# Fitting a minibinder to an oyster C-type lectin domain

The surface this binder covers is made mostly of loops, with acidic side chains, prolines and aromatic rings arranged around a tryptophan on a strand. It belongs to a C-type lectin domain-containing protein from oysters (Ostreidae).

Target sequence: MALKLLISVCLLSEIYGCYTGWVPYQGKCYFFSHTTASWADAGSICAQLGSKLAEPKSRQEANFLKSHSQSLDKSFYLGISDLVEEGIWEYSSTHEPITFNLFHPGEPCCYLRENCLIMWEPFHGDWGDVTCSDPYYYVCEVDDGGSPSVIG

Starting binder, 70 residues: MKEIYKLLEGKSPEEALEIAIEEIKKTKPSKEEVDEFIKKMKEEYKDLPDPEAGNRFAARVLSRWKILNQ

The predicted pose of the binder on its target:
Amino acid sequence: MALKLLISVCLLSEIYGCYTGWVPYQGKCYFFSHTTASWADAGSICAQLGSKLAEPKSRQEANFLKSHSQSLDKSFYLGISDLVEEGIWEYSSTHEPITFNLFHPGEPCCYLRENCLIMWEPFHGDWGDVTCSDPYYYVCEVDDGGSPSVIG
Amino acid sequence: MKEIYKLLEGKSPEEALEIAIEEIKKTKPSKEEVDEFIKKMKEEYKDLPDPEAGNRFAARVLSRWKILNQ
């Protein structure tokens, strides 16, 4: 009885994978925020949730996030910036340069001090660069193993 | 927003954005005023080599106005 229950709970965790209110996609869970914050504060909030700002690593993942942001009709920060070196867009957690992009035609643009990346509502979720201190919604991500696997 | 068009004469979209943001902060225009400004500036920029210049300008103006009105 107790062993069967423990095995069932572990299997359920692996099957569901995501906290309530998080959206599952291909081994990750995403939280699309209901509040706005600066890019730095959004990163801190994601970290407090045991996660990080979303860092899409494939065009397929990026297109999923774009489509979901379109359904919400809001602009969302991702964990991508060129704060370390202007013109080099990189993932916040690893500092690795991005290898693909969904920038709207002409983005990132010549407008100064736009070092943070959003999925931009006027561009139907295409990427654009914005001032990092400006408040936007944000997407947090965590791997599927982010569910509580420890009892308690 | 009436006098802004004289300030924008001969300005690039990039220079114009900075002026527009300052004007929005000062005059706190209505949505209708901002929409009219965007419409006029898209018309002004329609003949630039980059066909998206007006749309990128408009997105930034609207985004800034929304922030200041939140």

The binder lays helix 4 across the target's Trp120, while helix 2 touches the target's Cys110 and Tyr111. All structures and mutation effects here come from a computational model, and none is measured. Mutations are always in the binder, and each variant is built on and compared with the baseline, the best design so far.

## The middle of helix 4

What happens with R56K/A59Y/R64M? Predicted affinity falls sharply. In the baseline, Arg56 lies against the target's Gly106, Glu107 and Cys109, Ala59 against its Trp120, Pro122 and Phe123, and Arg64 pairs with its Asp134. The variant cannot be placed reliably, and the blame cannot be assigned to one mutation.

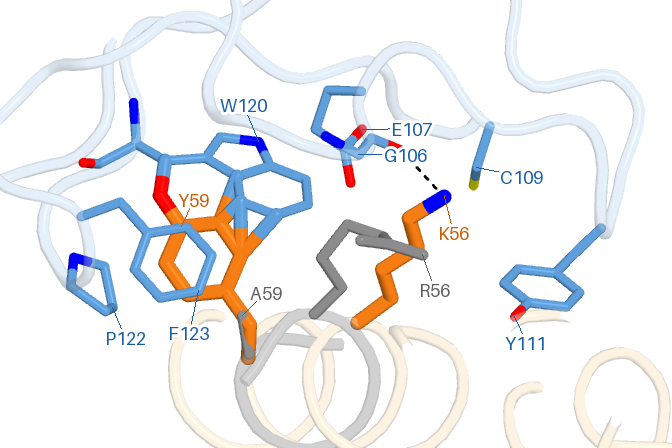
R56K and A59Y, with old side chains gray, new ones orange and target residues, including Glu107 and Trp120, blue. These views use one predicted model apiece and draw its polar contacts as dashes; some don't hold up in repeat predictions, and the text doesn't count them.

How does R56Y fare alone? It is predicted to weaken binding greatly, leaving no dependable pose. Tyrosine is neutral and stiffer than arginine, so it may fit poorly against the target loop around Glu107.

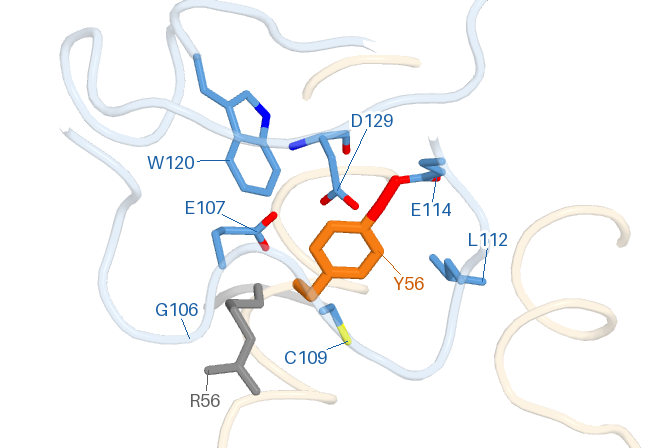
R56Y beside target residues Glu107, Cys109, Glu114 and Trp120.

What does removing a methyl group with A59G do? The variant is far less likely to bind, by the model. That methyl nestles among the target's Trp120, Pro122 and Phe123. Glycine probably gives up this hydrophobic contact and may also loosen the helix.

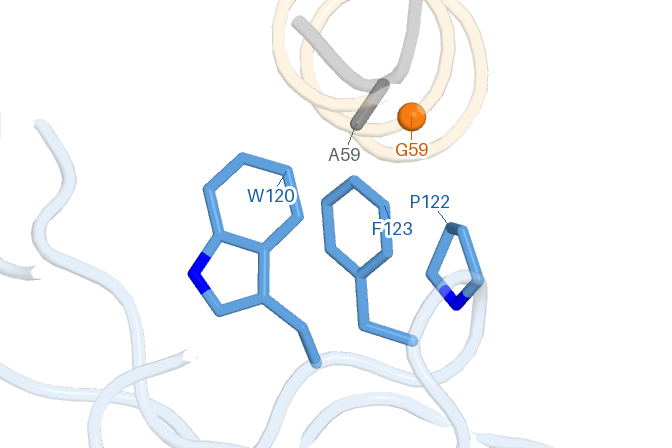
A59G with the target's Trp120, Pro122 and Phe123.

What follows from R60S? Predicted affinity hardly moves, and the baseline stays. Arg60 forms salt bridges with the target's Glu107, Glu114 and Asp129, whereas serine only grazes its Trp120. The binder shifts, losing some helix 2 contact but bringing Arg56 onto the target's Trp120 and Ser63 onto its Pro122, which may compensate.

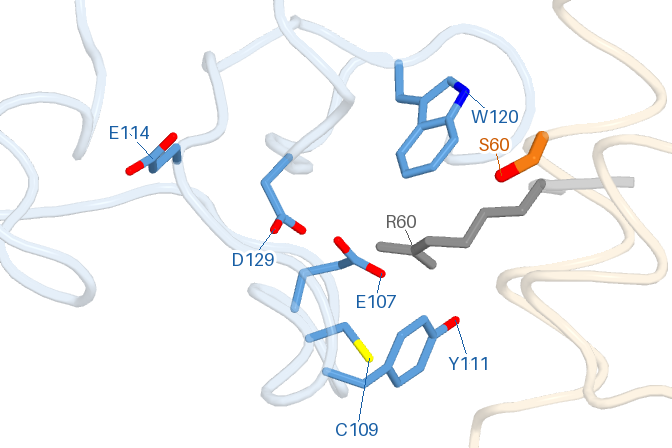
R60S near target residues Glu107, Glu114, Trp120 and Asp129.

And R60H, at the same position? This is expected to reduce affinity, and the binder's placement becomes uncertain. Lost salt bridges alone cannot explain it, since serine lacks them too. Perhaps a rigid ring obstructs the adjustment that a small side chain allows.

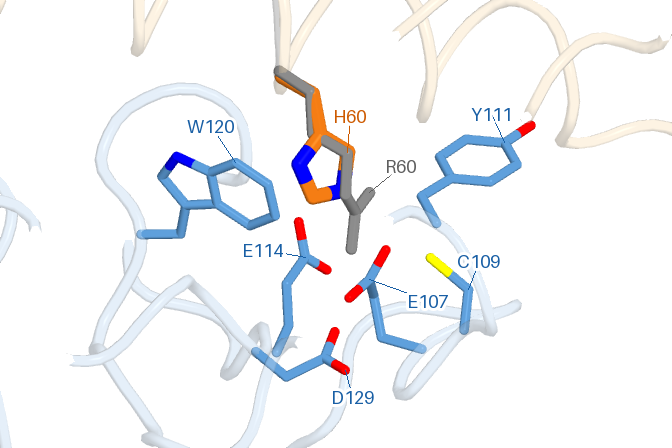
R60H near target residues Glu107, Glu114, Trp120 and Asp129.

## The flanks of the interface

How does the binder respond to L17F/Y45F/I67T? It is predicted to bind much more weakly. In the baseline, Leu17 on helix 2 touches the target's Tyr111, Ile67 rests on its Asp134 and Pro135, and Tyr45 on binder helix 3 makes no lasting contact. Either flank, or the fold itself, could be disturbed.

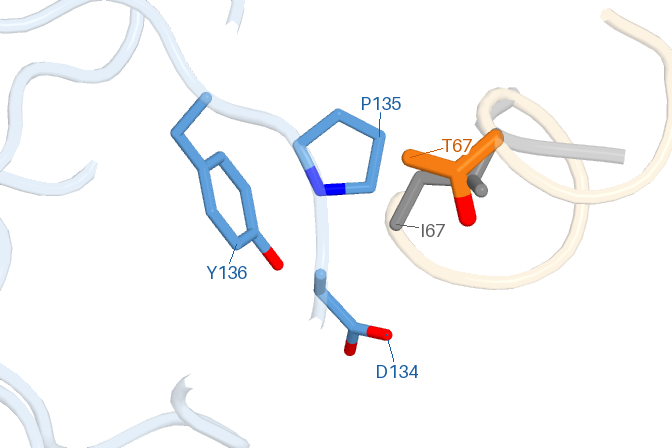
I67T, overlaid on the baseline pose, with the target's Asp134, Pro135 and Tyr136.

What about E52V/S63K/R64K? Predicted affinity drops steeply, and no clear pose emerges. Valine cannot make the side-chain hydrogen bonds open to Glu52, which bonds to the target's His104. A long lysine may also crowd the spot where Ser63 bonds to the target's Trp120, though neither effect is isolated.

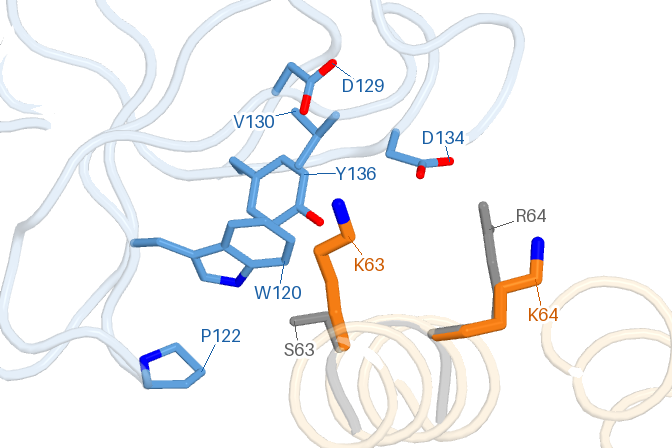
S63K and R64K, overlaid on the baseline pose, near the target's Trp120 and Asp134.

Where does N55M/A59G/R64K lead? It is expected to reduce affinity severely. Asn55 only brushes the target's Phe123, and Lys64 keeps a positive charge where arginine meets the target's Asp134. A59G is damaging alone and could account for the result, so we learn little about its companions.

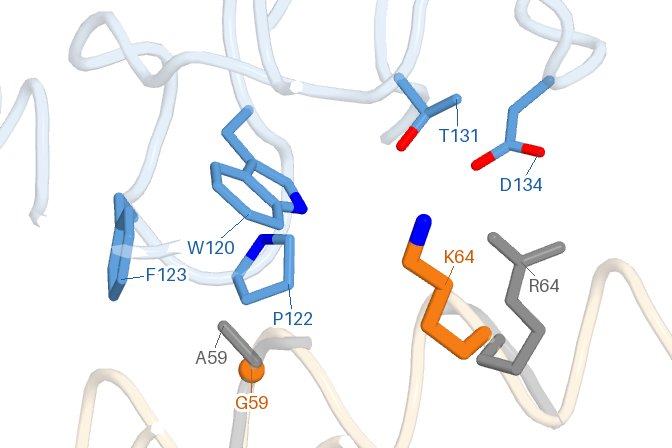
A59G and R64K, overlaid on the baseline pose, with the target's Trp120, Phe123 and Asp134.

## Facing the target's Glu107 and Glu114

What does N55D/R56H bring? It is predicted to strengthen binding, and both mutations enter the baseline. His56 hydrogen-bonds to the target's Glu107 and Glu114 and sits against its Cys109, Leu112, Trp120 and Asp129. The binder shifts, and its Arg60 gains a salt bridge to the target's Asp134.

A compact ring with hydrogen-bonding nitrogens may suit this acidic recess better than the larger tyrosine. Asp55 still only skims the target's Phe123, so the contacts point to histidine, although the pair is not separated.

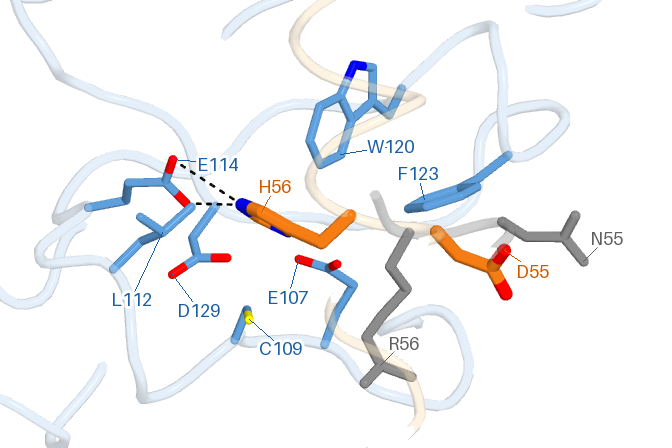
N55D and R56H with target residues Glu107, Glu114, Trp120 and Phe123.

From here, what does H56R/R60D/I67E do? Binding becomes far less likely, by the model. Besides removing histidine, it puts an acid where Arg60 pairs with the target's Glu114 and Asp134, and another where Ile67 meets its Thr36 and Tyr136. Charge repulsion is plausible, but there is no trustworthy pose to inspect.

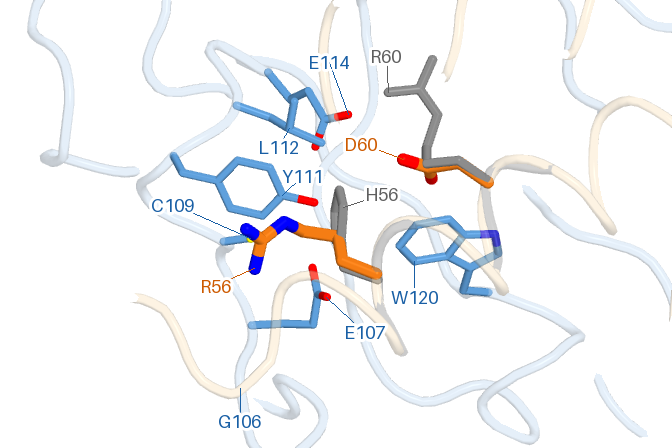
H56R and R60D, overlaid on the baseline pose, near the target's Glu107, Glu114 and Trp120.

How does A53S/H56R compare? Predicted affinity falls a long way. Ala53 touches the target's Tyr111 and bonds to it through the backbone, while serine holds no steady contact. Arg56 returns to the target's Gly106, Glu107 and Cys109 without histidine's hydrogen bonds, and the shifted binder loses the bridge from Arg60 to the target's Asp134.

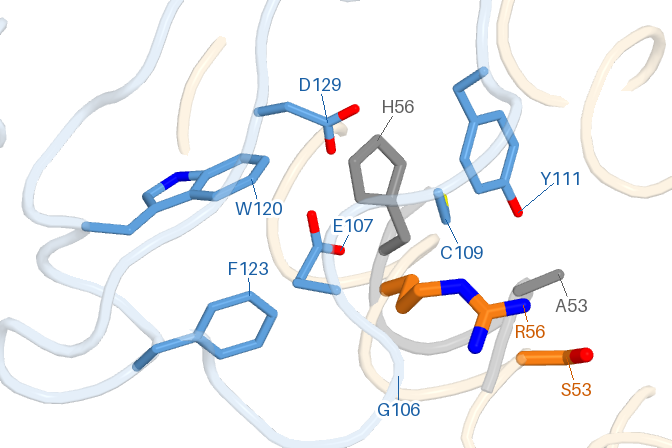
A53S and H56R with target residues Gly106, Glu107, Cys109 and Tyr111.

## The ends of helix 4

What is the effect of R64V? The variant is predicted to bind more weakly. The salt bridge to the target's Asp134 disappears, and valine, apparently too short to reach, makes no steady contact in its place. The binder's Ser63 also loses its hydrogen bond to the target's Tyr136.

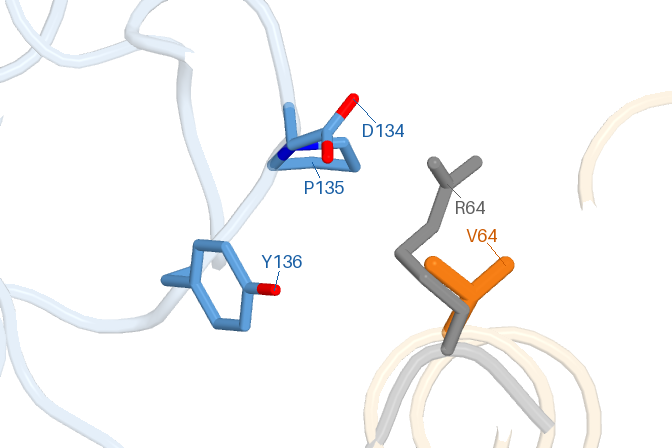
R64V opposite the target's Asp134, Pro135 and Tyr136.

What comes of E52W/D55L/K66S? It is predicted to weaken binding markedly, with no settled pose. Serine cannot replace the salt bridges from Lys66 to the target's Asp73 and Glu121. Tryptophan near the target's Gly106, or leucine near its Phe123, may contribute too.

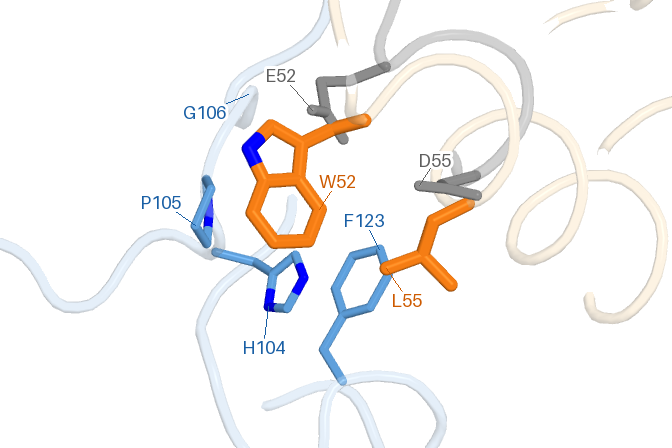
E52W and D55L near target residues His104, Pro105, Gly106 and Phe123.

And E3D/S12T/E52F? Predicted affinity rises, and all three are carried forward. Glu52 touches the target's Gly106, while phenylalanine covers its Pro105 as well. Aromatic rings often pack well against proline, making this the likeliest cause. Binder positions 3 and 12 have no regular target contact, though indirect effects remain possible.

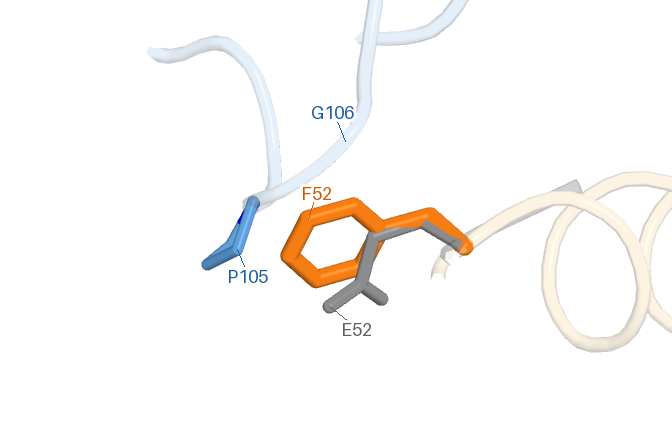
E52F with the target's Pro105 and Gly106.

What does R64M do by itself? It is expected to enhance affinity and joins the baseline. By now Arg64 lies along the target's Asp134, Pro135 and Tyr136, and methionine keeps that packing without the salt bridge. Elsewhere, the binder's Glu14 gains a hydrogen bond to the target's Arg113 backbone.

Set beside valine, this suggests that reach matters more than charge here. R64M also appears in the first variant, a reminder that a combination's outcome is no verdict on each member.

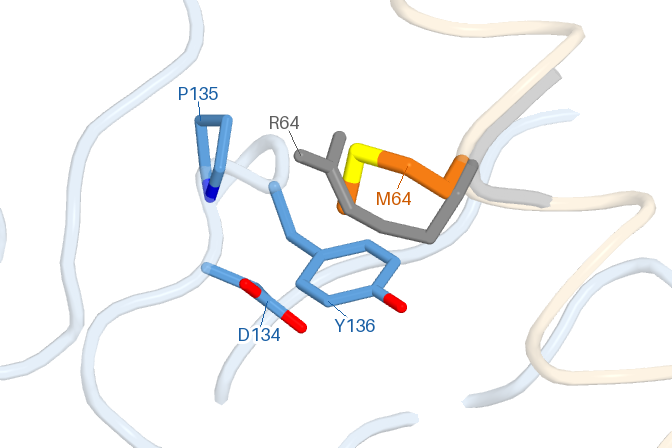
R64M opposite the target's Asp134, Pro135 and Tyr136.

## Helices 2 and 4 around the target's Tyr111 and Trp120

How does L17E/A59I/Q70N turn out? It is predicted to bind far more weakly and cannot be positioned with confidence. Glutamate puts a charge where Leu17 meets the target's Tyr111, isoleucine may overfill the space beside its Trp120, and asparagine may fall short of its Tyr137, to which Gln70 hydrogen-bonds.

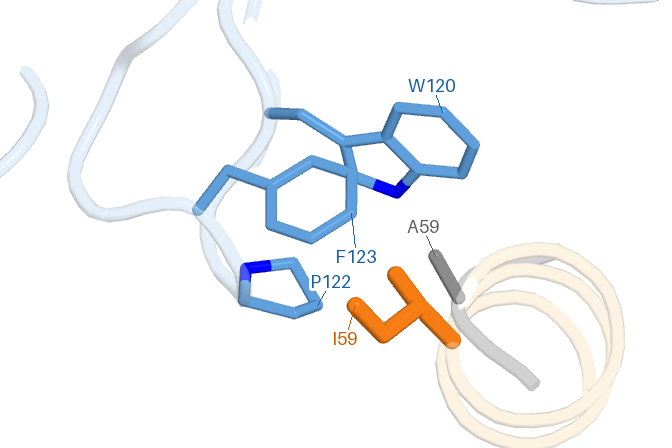
A59I with the target's Trp120, Pro122 and Phe123.

What happens with P13M/H56R? Predicted affinity declines sharply. Pro13 rests on the target's Tyr111, which methionine scarcely touches. Arg56 forms a salt bridge with the target's Glu107 but lacks histidine's contacts with its Glu114 and Trp120. Either loss may matter.

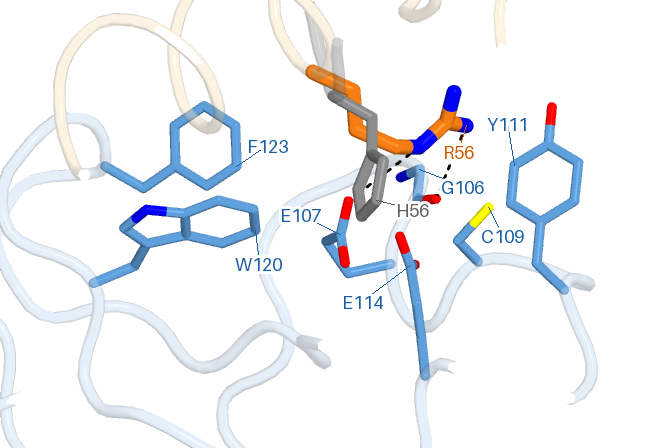
H56R near target residues Glu107, Cys109, Glu114 and Trp120.

## The whole interface

The best design carries E3D/S12T/E52F/N55D/R56H/R64M and is predicted to bind far more tightly than the starting binder, with a confidently modelled interface.

Final sequence: MKDIYKLLEGKTPEEALEIAIEEIKKTKPSKEEVDEFIKKMKEEYKDLPDPFAGDHFAARVLSMWKILNQ

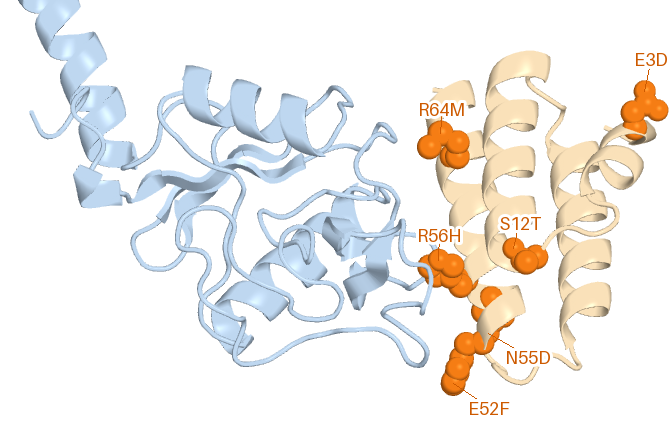
The final complex, with the target pale blue, the binder pale orange and side chains that differ from the start as orange spheres.

The predictions favor a close fit along helix 4. At its centre, they favor histidine at 56, bonding to the target's Glu107 and Glu114, and alanine at 59 against its Trp120, Pro122 and Phe123. Toward the ends, they favor phenylalanine at 52 and a long, flexible methionine at 64, each against a target proline.

The favored design also keeps Ser63 for hydrogen bonds, Arg60 and Lys66 opposite target acids, and Pro13 and Leu17 on the target's Tyr111. Evidence for these is less direct, and serine can replace Arg60 in the starting design. Single mutations argue against tyrosine at 56, glycine at 59, histidine at 60 and valine at 64. Combinations suggest, less firmly, avoiding bulk at 59, acids at 60 and 67, and a return to arginine at 56.